The target was a methyltransferase type 11 domain-containing protein from Archaea.

Target sequence: MKLGRIEKWFMNTQKHAEHVVNRAQKLLEYVELKENQDFLEIGCGSGMVSKYIAEKYRLNVTGVDVDPEQIEFAKKNNSNACFLEADATHLAFKDNSFDIVLSFGVMHHIYNWLDAMEEIKRVLRPKGYFIYMDLVYHELTAKI

Starting minibinder sequence: DLFEELIEAVSRLEEKGIVVYLELAFNPDDNGKLEVLEKNPILYDIDDEDGDEEFDDEENKEIAEKIQELFIEILEEIFNN

Computed backbone of the complex, before any changes:
């Protein structure tokens, strides 16, 4: 496991989620956040980042992940956001549904990540914000 | 093309045991063109457990910035088409 320390950083533990949110806050300073904006987290895991965002900014947060066990944990531990099992390459949302989309640590795991990017484009409203926090390395490029 | 250039740049760093982590914020403009609001390339040594040293020499920094620009160009093509 050559990415050991970096991969641990992407794990959805309470400690790692706090570090991720602190870095996401810097990126969010470019966004004029308003209450009740629609926010999507792709690859939400157990929902710790989504929980923090919903609580701090009072947004309508939806978190999605392909892993149903992660979604089960997210629903049990967070009442302030909506959690759904979903494939990022085929989202069950209408066009222009979200003001903000965040992708943290999930894109490098997706084989057809370009399709996920097309879905992000589709569900993001005009003048919406896309925040990308991830590796760019051989697995991301191996399927080009 | 852009993907071939990205693969080459990524391979050059990975041969040295280095990977790039990107933090990017994007906002499509009124014409649908992607506007980059924030970009922050961070280099990690795969074998270094402390892993947060950002630009440890000029060659690696230049390659990482090229990777970031190529990645952004790929996203711009997706969002603009």
């Amino acid at each position: 496991m050559k990415l050991g320390r970096i991969e641990k950083w992407f794990m959805n533990t309470q400690k790692h989620a706090e570090h991720v949110v602190n870095r996401a806050q810097k990126l969010l300073e470019y966004v004029e956040l308003k209450e009740n904006q629609d926010f999507l987290e792709i690859g939400c895991g157990s929902g710790m980042v989504s929980k923090y965002i919903a609580e701090k900014y009072r947004l309508n947060v939806t978190g999605v992940d392909v892993d149903p066990e992660q979604i089960e944990f997210a629903k049990k531990n967070n009442s302030n956001a909506c959690f759904l099992e979903a494939d990022a390459t085929h989202l069950a949302f209408k066009d222009n549904s979200f003001d903000i989309v965040l992708s943290f640590g999930v894109m490098h795991h997706i084989y057809n990540w370009l399709d996920a990017m097309e879905e992000i484009k589709r569900v993001l409203r005009p003048k919406g914000y896309f925040i990308y926090m991830d590796l760019v390395y051989h697995e991301l490029t191996a399927k080009i | 093309d852009l993907f071939e250039e990205l693969i080459e740049a990524v391979s050059r760093l990975e041969e040295k045991g280095i990977v790039v982590y990107l933090e990017l914020a994007f906002n499509p403009d009124d014409n649908g063109k992607l506007e980059v609001l924030e970009k922050n390339p961070i280099l990690y040594d795969i074998d270094d457990e402390d892993g947060d040293e950002e630009f440890d020499d000029e060659e690696n920094k230049e390659i990482a910035e090229k990777i970031q620009e190529l990645f952004i160009e790929i996203l711009e093509e997706i969002f603009n088409n």

All structures and binding effects described here were computed, and none was measured.

The first trial made the binder mutation V20→D, and predicted binding was essentially unchanged. Both residues at this first-strand position formed a backbone hydrogen bond with target V136, and the aspartate also lay against that residue. A main-chain bond can survive a change of side chain, which may explain the tolerance. The starting sequence remained the working design.

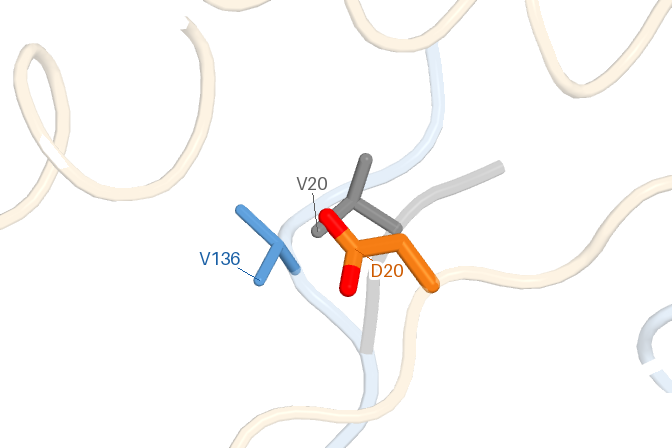
V20→D beside target V136, with the old side chain in gray, the new one in orange and the target in blue. Each close-up shows one of several predicted models, with close polar atoms joined by dashes; the text follows the consensus of the predictions, so the two can differ.

N27→K, farther along the same strand, was favored by the calculation and entered the working design. Asparagine and lysine both rested against target Y129. Lysine's longer aliphatic stem may cover an aromatic ring better, but no new contact appeared to account for the gain.

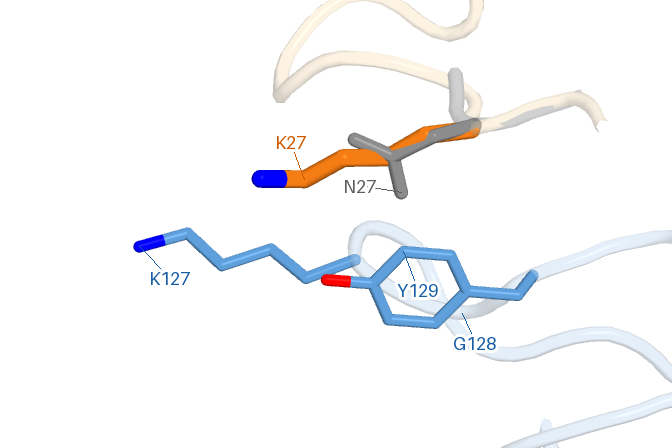
N27→K with target K127, G128 and Y129.

L75→K, in the binder's second helix, was predicted to be harmful and was discarded. Lysine kept the leucine's contact with target M117, but probably paid a price for bringing a charge to a nonpolar partner. Elsewhere, binder L24, P28 and L37 lost contact with target Y132, L124 and Y129, respectively, and binder K39 came near the like-charged target R23.

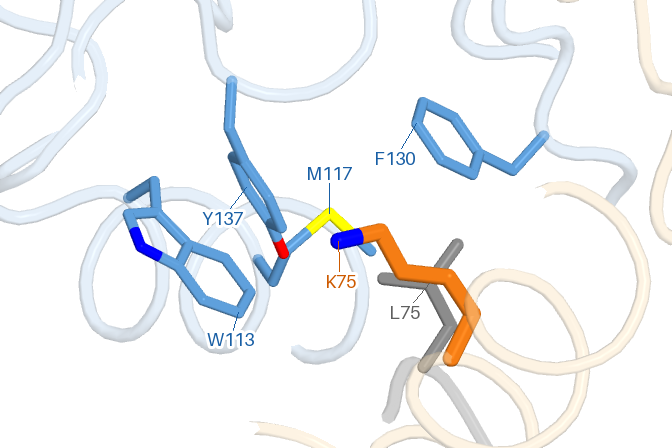
L75→K with target W113, M117, F130 and Y137.

The next trial combined F3→L/V10→A/E38→I, which left predicted binding about the same and was not kept. In the first helix, position 3 traded a marginal contact with target W113 and L114 for one with I144, while A10 retained target H138 but lost V136 and Y137. In the second strand, I38 still met target L27 and Y30, without the glutamate's hydrogen bond to Y30. Gains and losses may have offset each other.

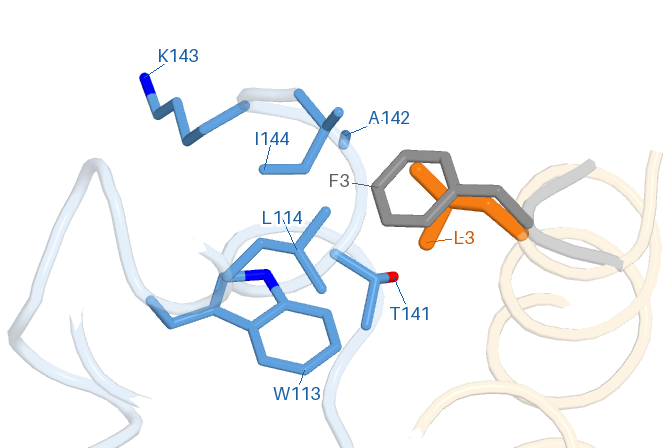
F3→L with target W113, L114 and T141 to I144.

I7→W/K27→N/I78→V gave a poorer predicted binder, so the working design stood. W7, in the first helix, added target H138 to the existing contact with T141. N27 still touched target Y129, and V78, in the second helix, kept the contacts with target M117 and E118 and the backbone hydrogen bond to K121. Reversing the earlier lysine mutation plausibly contributed, although this trial did not separate the three changes.

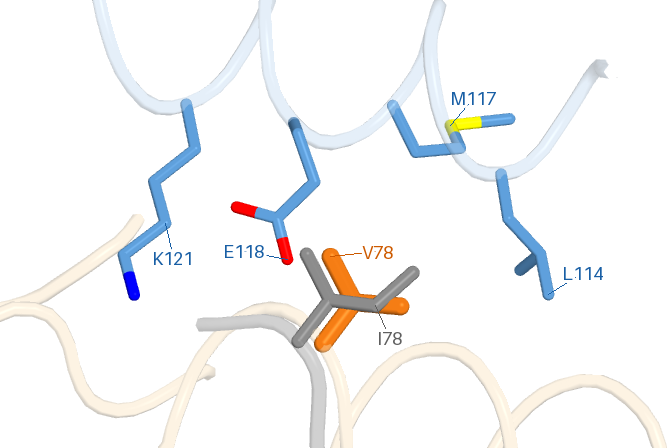
I78→V with target L114, M117, E118 and K121.

With L22→N in the first strand, predicted binding was reduced, and leucine was retained. The asparagine preserved the backbone hydrogen bond to target D134 and the contact with Y132, but no longer reached V136. A polar amide was probably a poor substitute for leucine between these aromatic and aliphatic side chains.

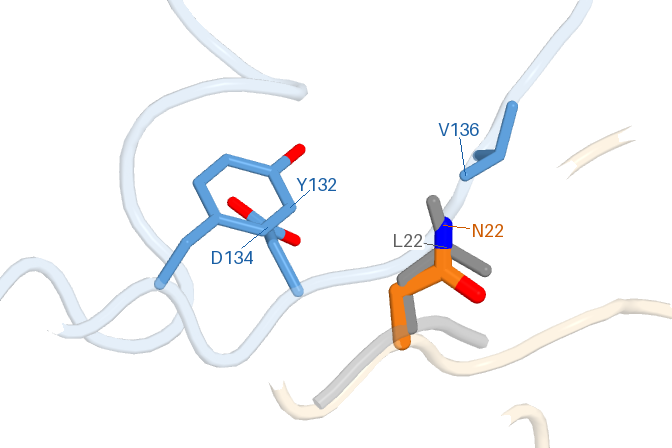
L22→N with target Y132, D134 and V136.

A25→L, also in the first strand, was predicted to be harmless but was not adopted. Alanine had only grazed target L27, F130 and I131, whereas leucine settled against target Y30, V31, Y129 and I131. Binder E23 and P28 meanwhile lost contact with target L27 and L124, respectively. The site evidently had room for a larger hydrophobic residue, without any clear reward for filling it.

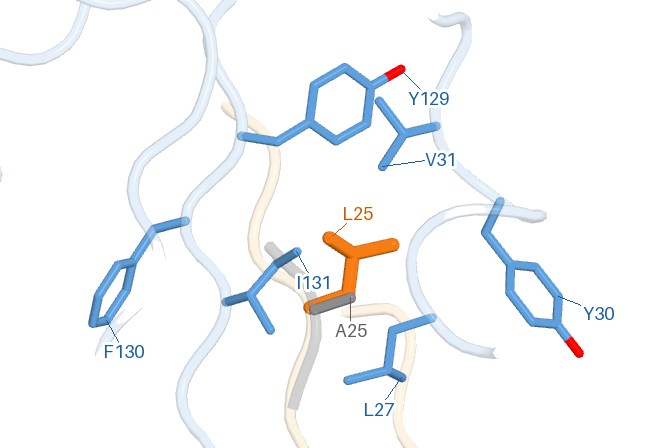
A25→L with target L27, Y30, V31 and Y129 to I131.

For F3→I, the calculation showed no clear preference, and phenylalanine stayed. Isoleucine made a definite contact with target L114, where the ring had only brushed W113 and L114. Exchanging one nonpolar side chain for another seemed to matter little near the start of this helix.

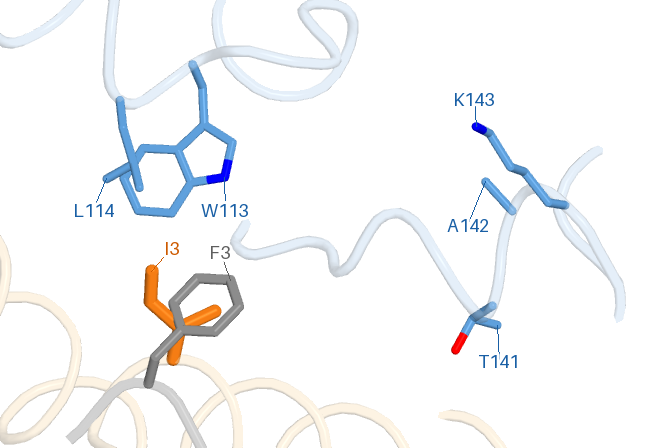
F3→I with target W113, L114 and T141 to K143.

E38→Y produced a design expected to be a stronger binder, and it became the working design. Tyrosine lay against target L27 and Y30, as glutamate had, but lacked the hydrogen bond to Y30. A broad aromatic ring may suit this leucine and tyrosine surface better than a carboxylate does. Isoleucine had brought no net gain here, albeit alongside other mutations, so removing the charge may not have been the whole explanation. Binder F79 also gained contacts with target I120 and F130.

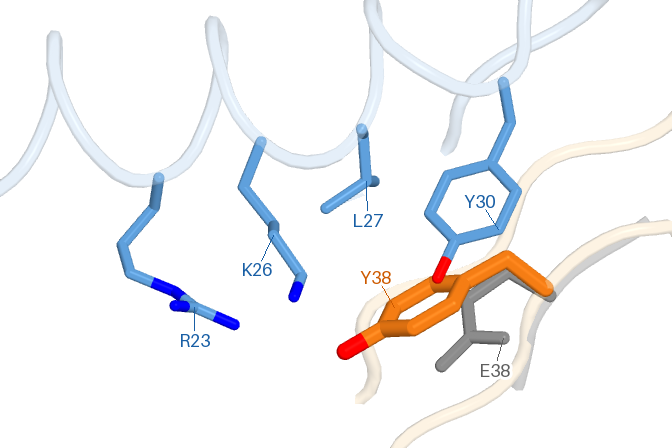
E38→Y with target R23, K26, L27 and Y30.

After F3→M, predicted binding was largely unchanged, and the mutation was set aside. In the working design, phenylalanine touched target L114 and I144; methionine kept L114 and exchanged I144 for W113 and T141. The flexible side chain apparently found a different but comparable fit.

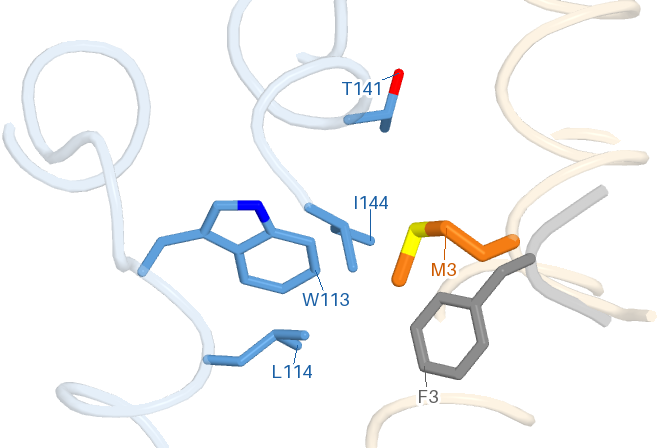
F3→M with target W113, L114, T141 and I144.

S11→K, in the first helix, was neutral in the calculation and was not carried forward. Serine had no persistent partner, while lysine reached target H138. This contact probably lay too far toward the edge of the interface to contribute much.

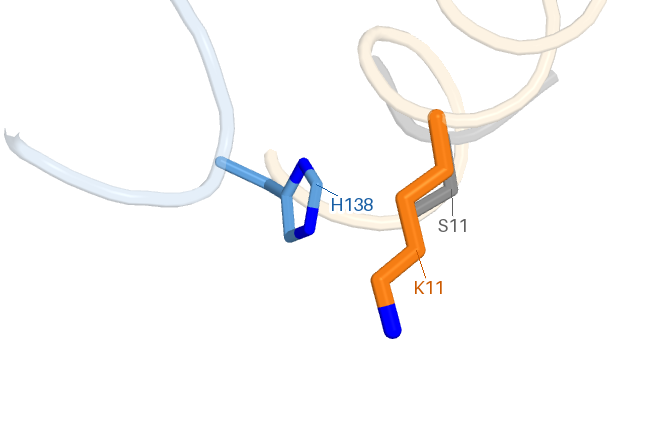
S11→K with target H138.

The combination F3→M/L6→M/P28→L was predicted to be helpful, and all three mutations joined the working design. M3 touched target W113 and L114, and position 6 switched from target T141 to V136. At the end of the first strand, proline had rested against target K127, G128 and Y129. Leucine instead contacted L124 and G128 and made backbone hydrogen bonds with K127 and G128. Binder D29 gained a backbone hydrogen bond to target K127, and binder D30 formed a salt bridge with it.

Proline has no backbone NH to donate, so replacing it plausibly allowed the strand pairing to extend. F3→M alone had made little difference, which pointed toward the other two mutations, but neither was tested by itself.

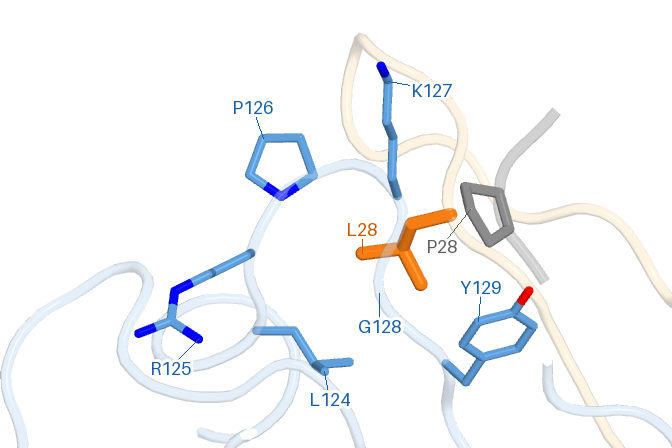
P28→L with target residues L124 to Y129.

Y21→L, in the first strand, gave neither a better nor a poorer predicted binder, and tyrosine was kept. The ring had contacted target F10, M133 and D134; leucine retained M133 and picked up Q14. Binder L22 lost target Y132, while binder E23 gained a salt bridge with target K26. These shifts may have balanced, and an aromatic ring did not appear essential.

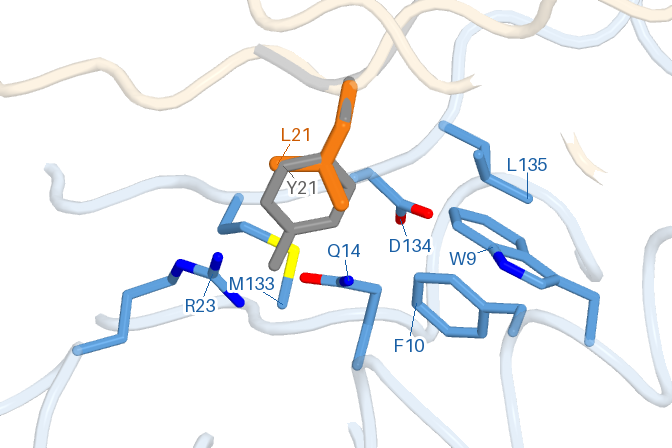
Y21→L with target W9, F10, Q14, R23 and M133 to L135.

L2→P/Y21→L/E49→A likewise left predicted binding about where it was, and the working design was not altered. Binder positions 2, in the first helix, and 49, in a loop, had no lasting target contact before or after. This time L21 kept the tyrosine's partners, target F10, M133 and D134, and added Q14 and L135. The same mutation thus gave different contacts in two models with similar outcomes, a reason to read individual contacts cautiously.

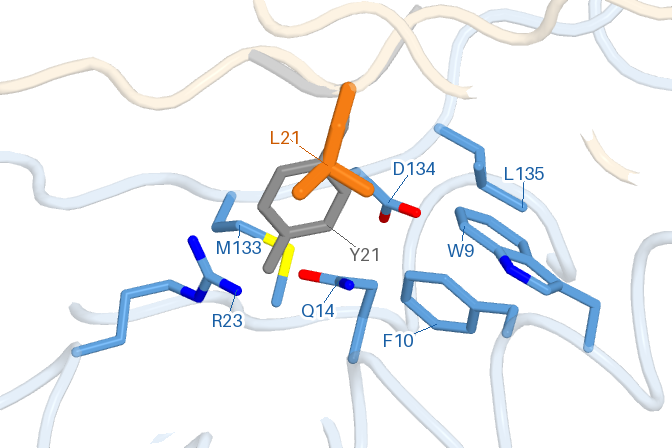
Y21→L, from the combined trial, with target W9, F10, Q14, R23 and M133 to L135.

I18→T/D30→N/Y44→R was predicted to be harmless overall but was not taken up. Position 18, in the first strand, had no stable target contact with either residue. In the loop after that strand, N30 lost the salt bridge to target K127 and only skimmed P126 and K127. In the second strand, R44 gave up the tyrosine's contact with target W9 for a faint one with H19. Neither the salt bridge nor the aromatic contact therefore seemed indispensable.

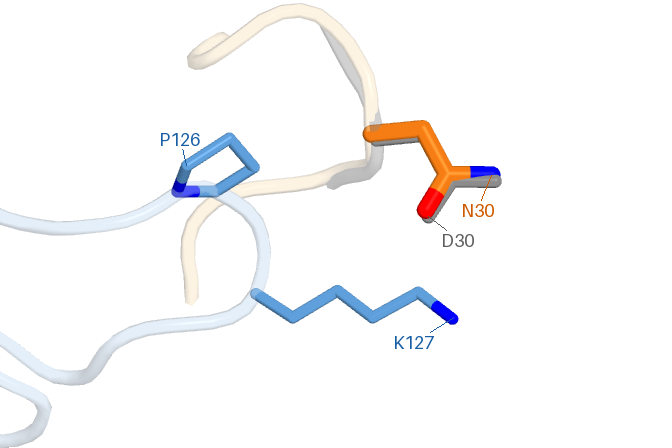
D30→N with target P126 and K127.

S11→K was tried again on the updated working design, and predicted binding was once more effectively unchanged. Lysine again reached target H138 where serine had no regular partner, and binder I46 gained a contact with target W9. The repeat supported a peripheral role for this position, and serine remained.

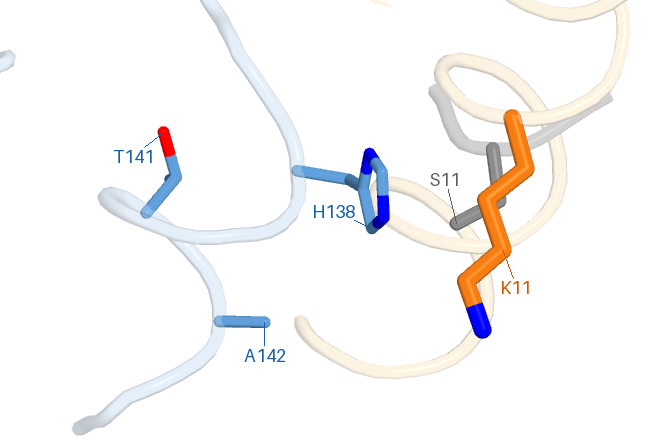
S11→K with target H138, T141 and A142.

V20→P was neither favored nor disfavored by the calculation and was not retained. In the working design, valine made only glancing contact with target D134, L135 and V136. Proline lay against V136 and formed a backbone hydrogen bond with it, presumably through its own carbonyl. Together with the aspartate result, this suggested that position 20 placed few demands on its side chain.

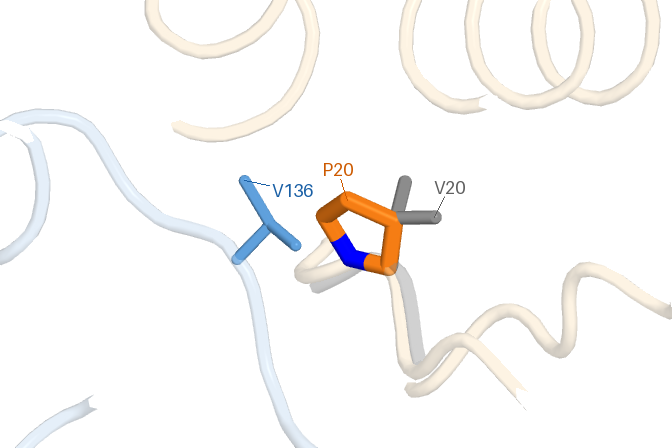
V20→P with target V136.

The best design overall carried F3→M/L6→M/N27→K/P28→L/E38→Y. It was expected to be a far stronger binder than the starting design, and its interface was modelled with confidence.

Final sequence: DLMEEMIEAVSRLEEKGIVVYLELAFKLDDNGKLEVLYKNPILYDIDDEDGDEEFDDEENKEIAEKIQELFIEILEEIFNN

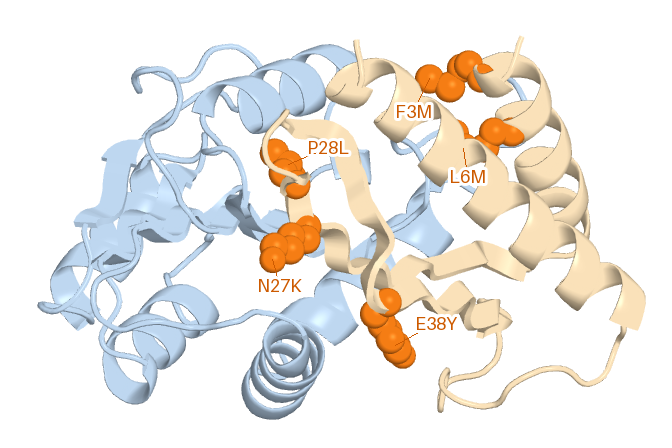
The final complex, with the target in pale blue, the binder in pale orange and the side chains that differ from the start as orange spheres.

For this target, the predictions favored a binder strand paired along the target's backbone, with binder L22, L24 and F26 hydrogen-bonded to target D134, Y132 and F130, and binder L28 and D29 extending the pairing to target G128 and K127. Position 28 appeared best served by a nonpolar residue with a free backbone NH, although that evidence came from a combined trial. Among side chains, the calculation preferred leucine at binder position 22 against target Y132 and V136, leucine at 75 against target M117, lysine at 27 against target Y129, and tyrosine at 38 against target L27 and Y30. Binder M6, F71, I78 and F79 supplied further nonpolar contacts across target V136, W113, M117 and F130.

Binder positions 3, 21 and 25 accepted alternative hydrophobic residues, and positions 11 and 20 were indifferent to the substitutions tried. The predictions argued against polar or charged replacements for the leucines at 22 and 75, and gave little reason to pursue extra contacts around target H138.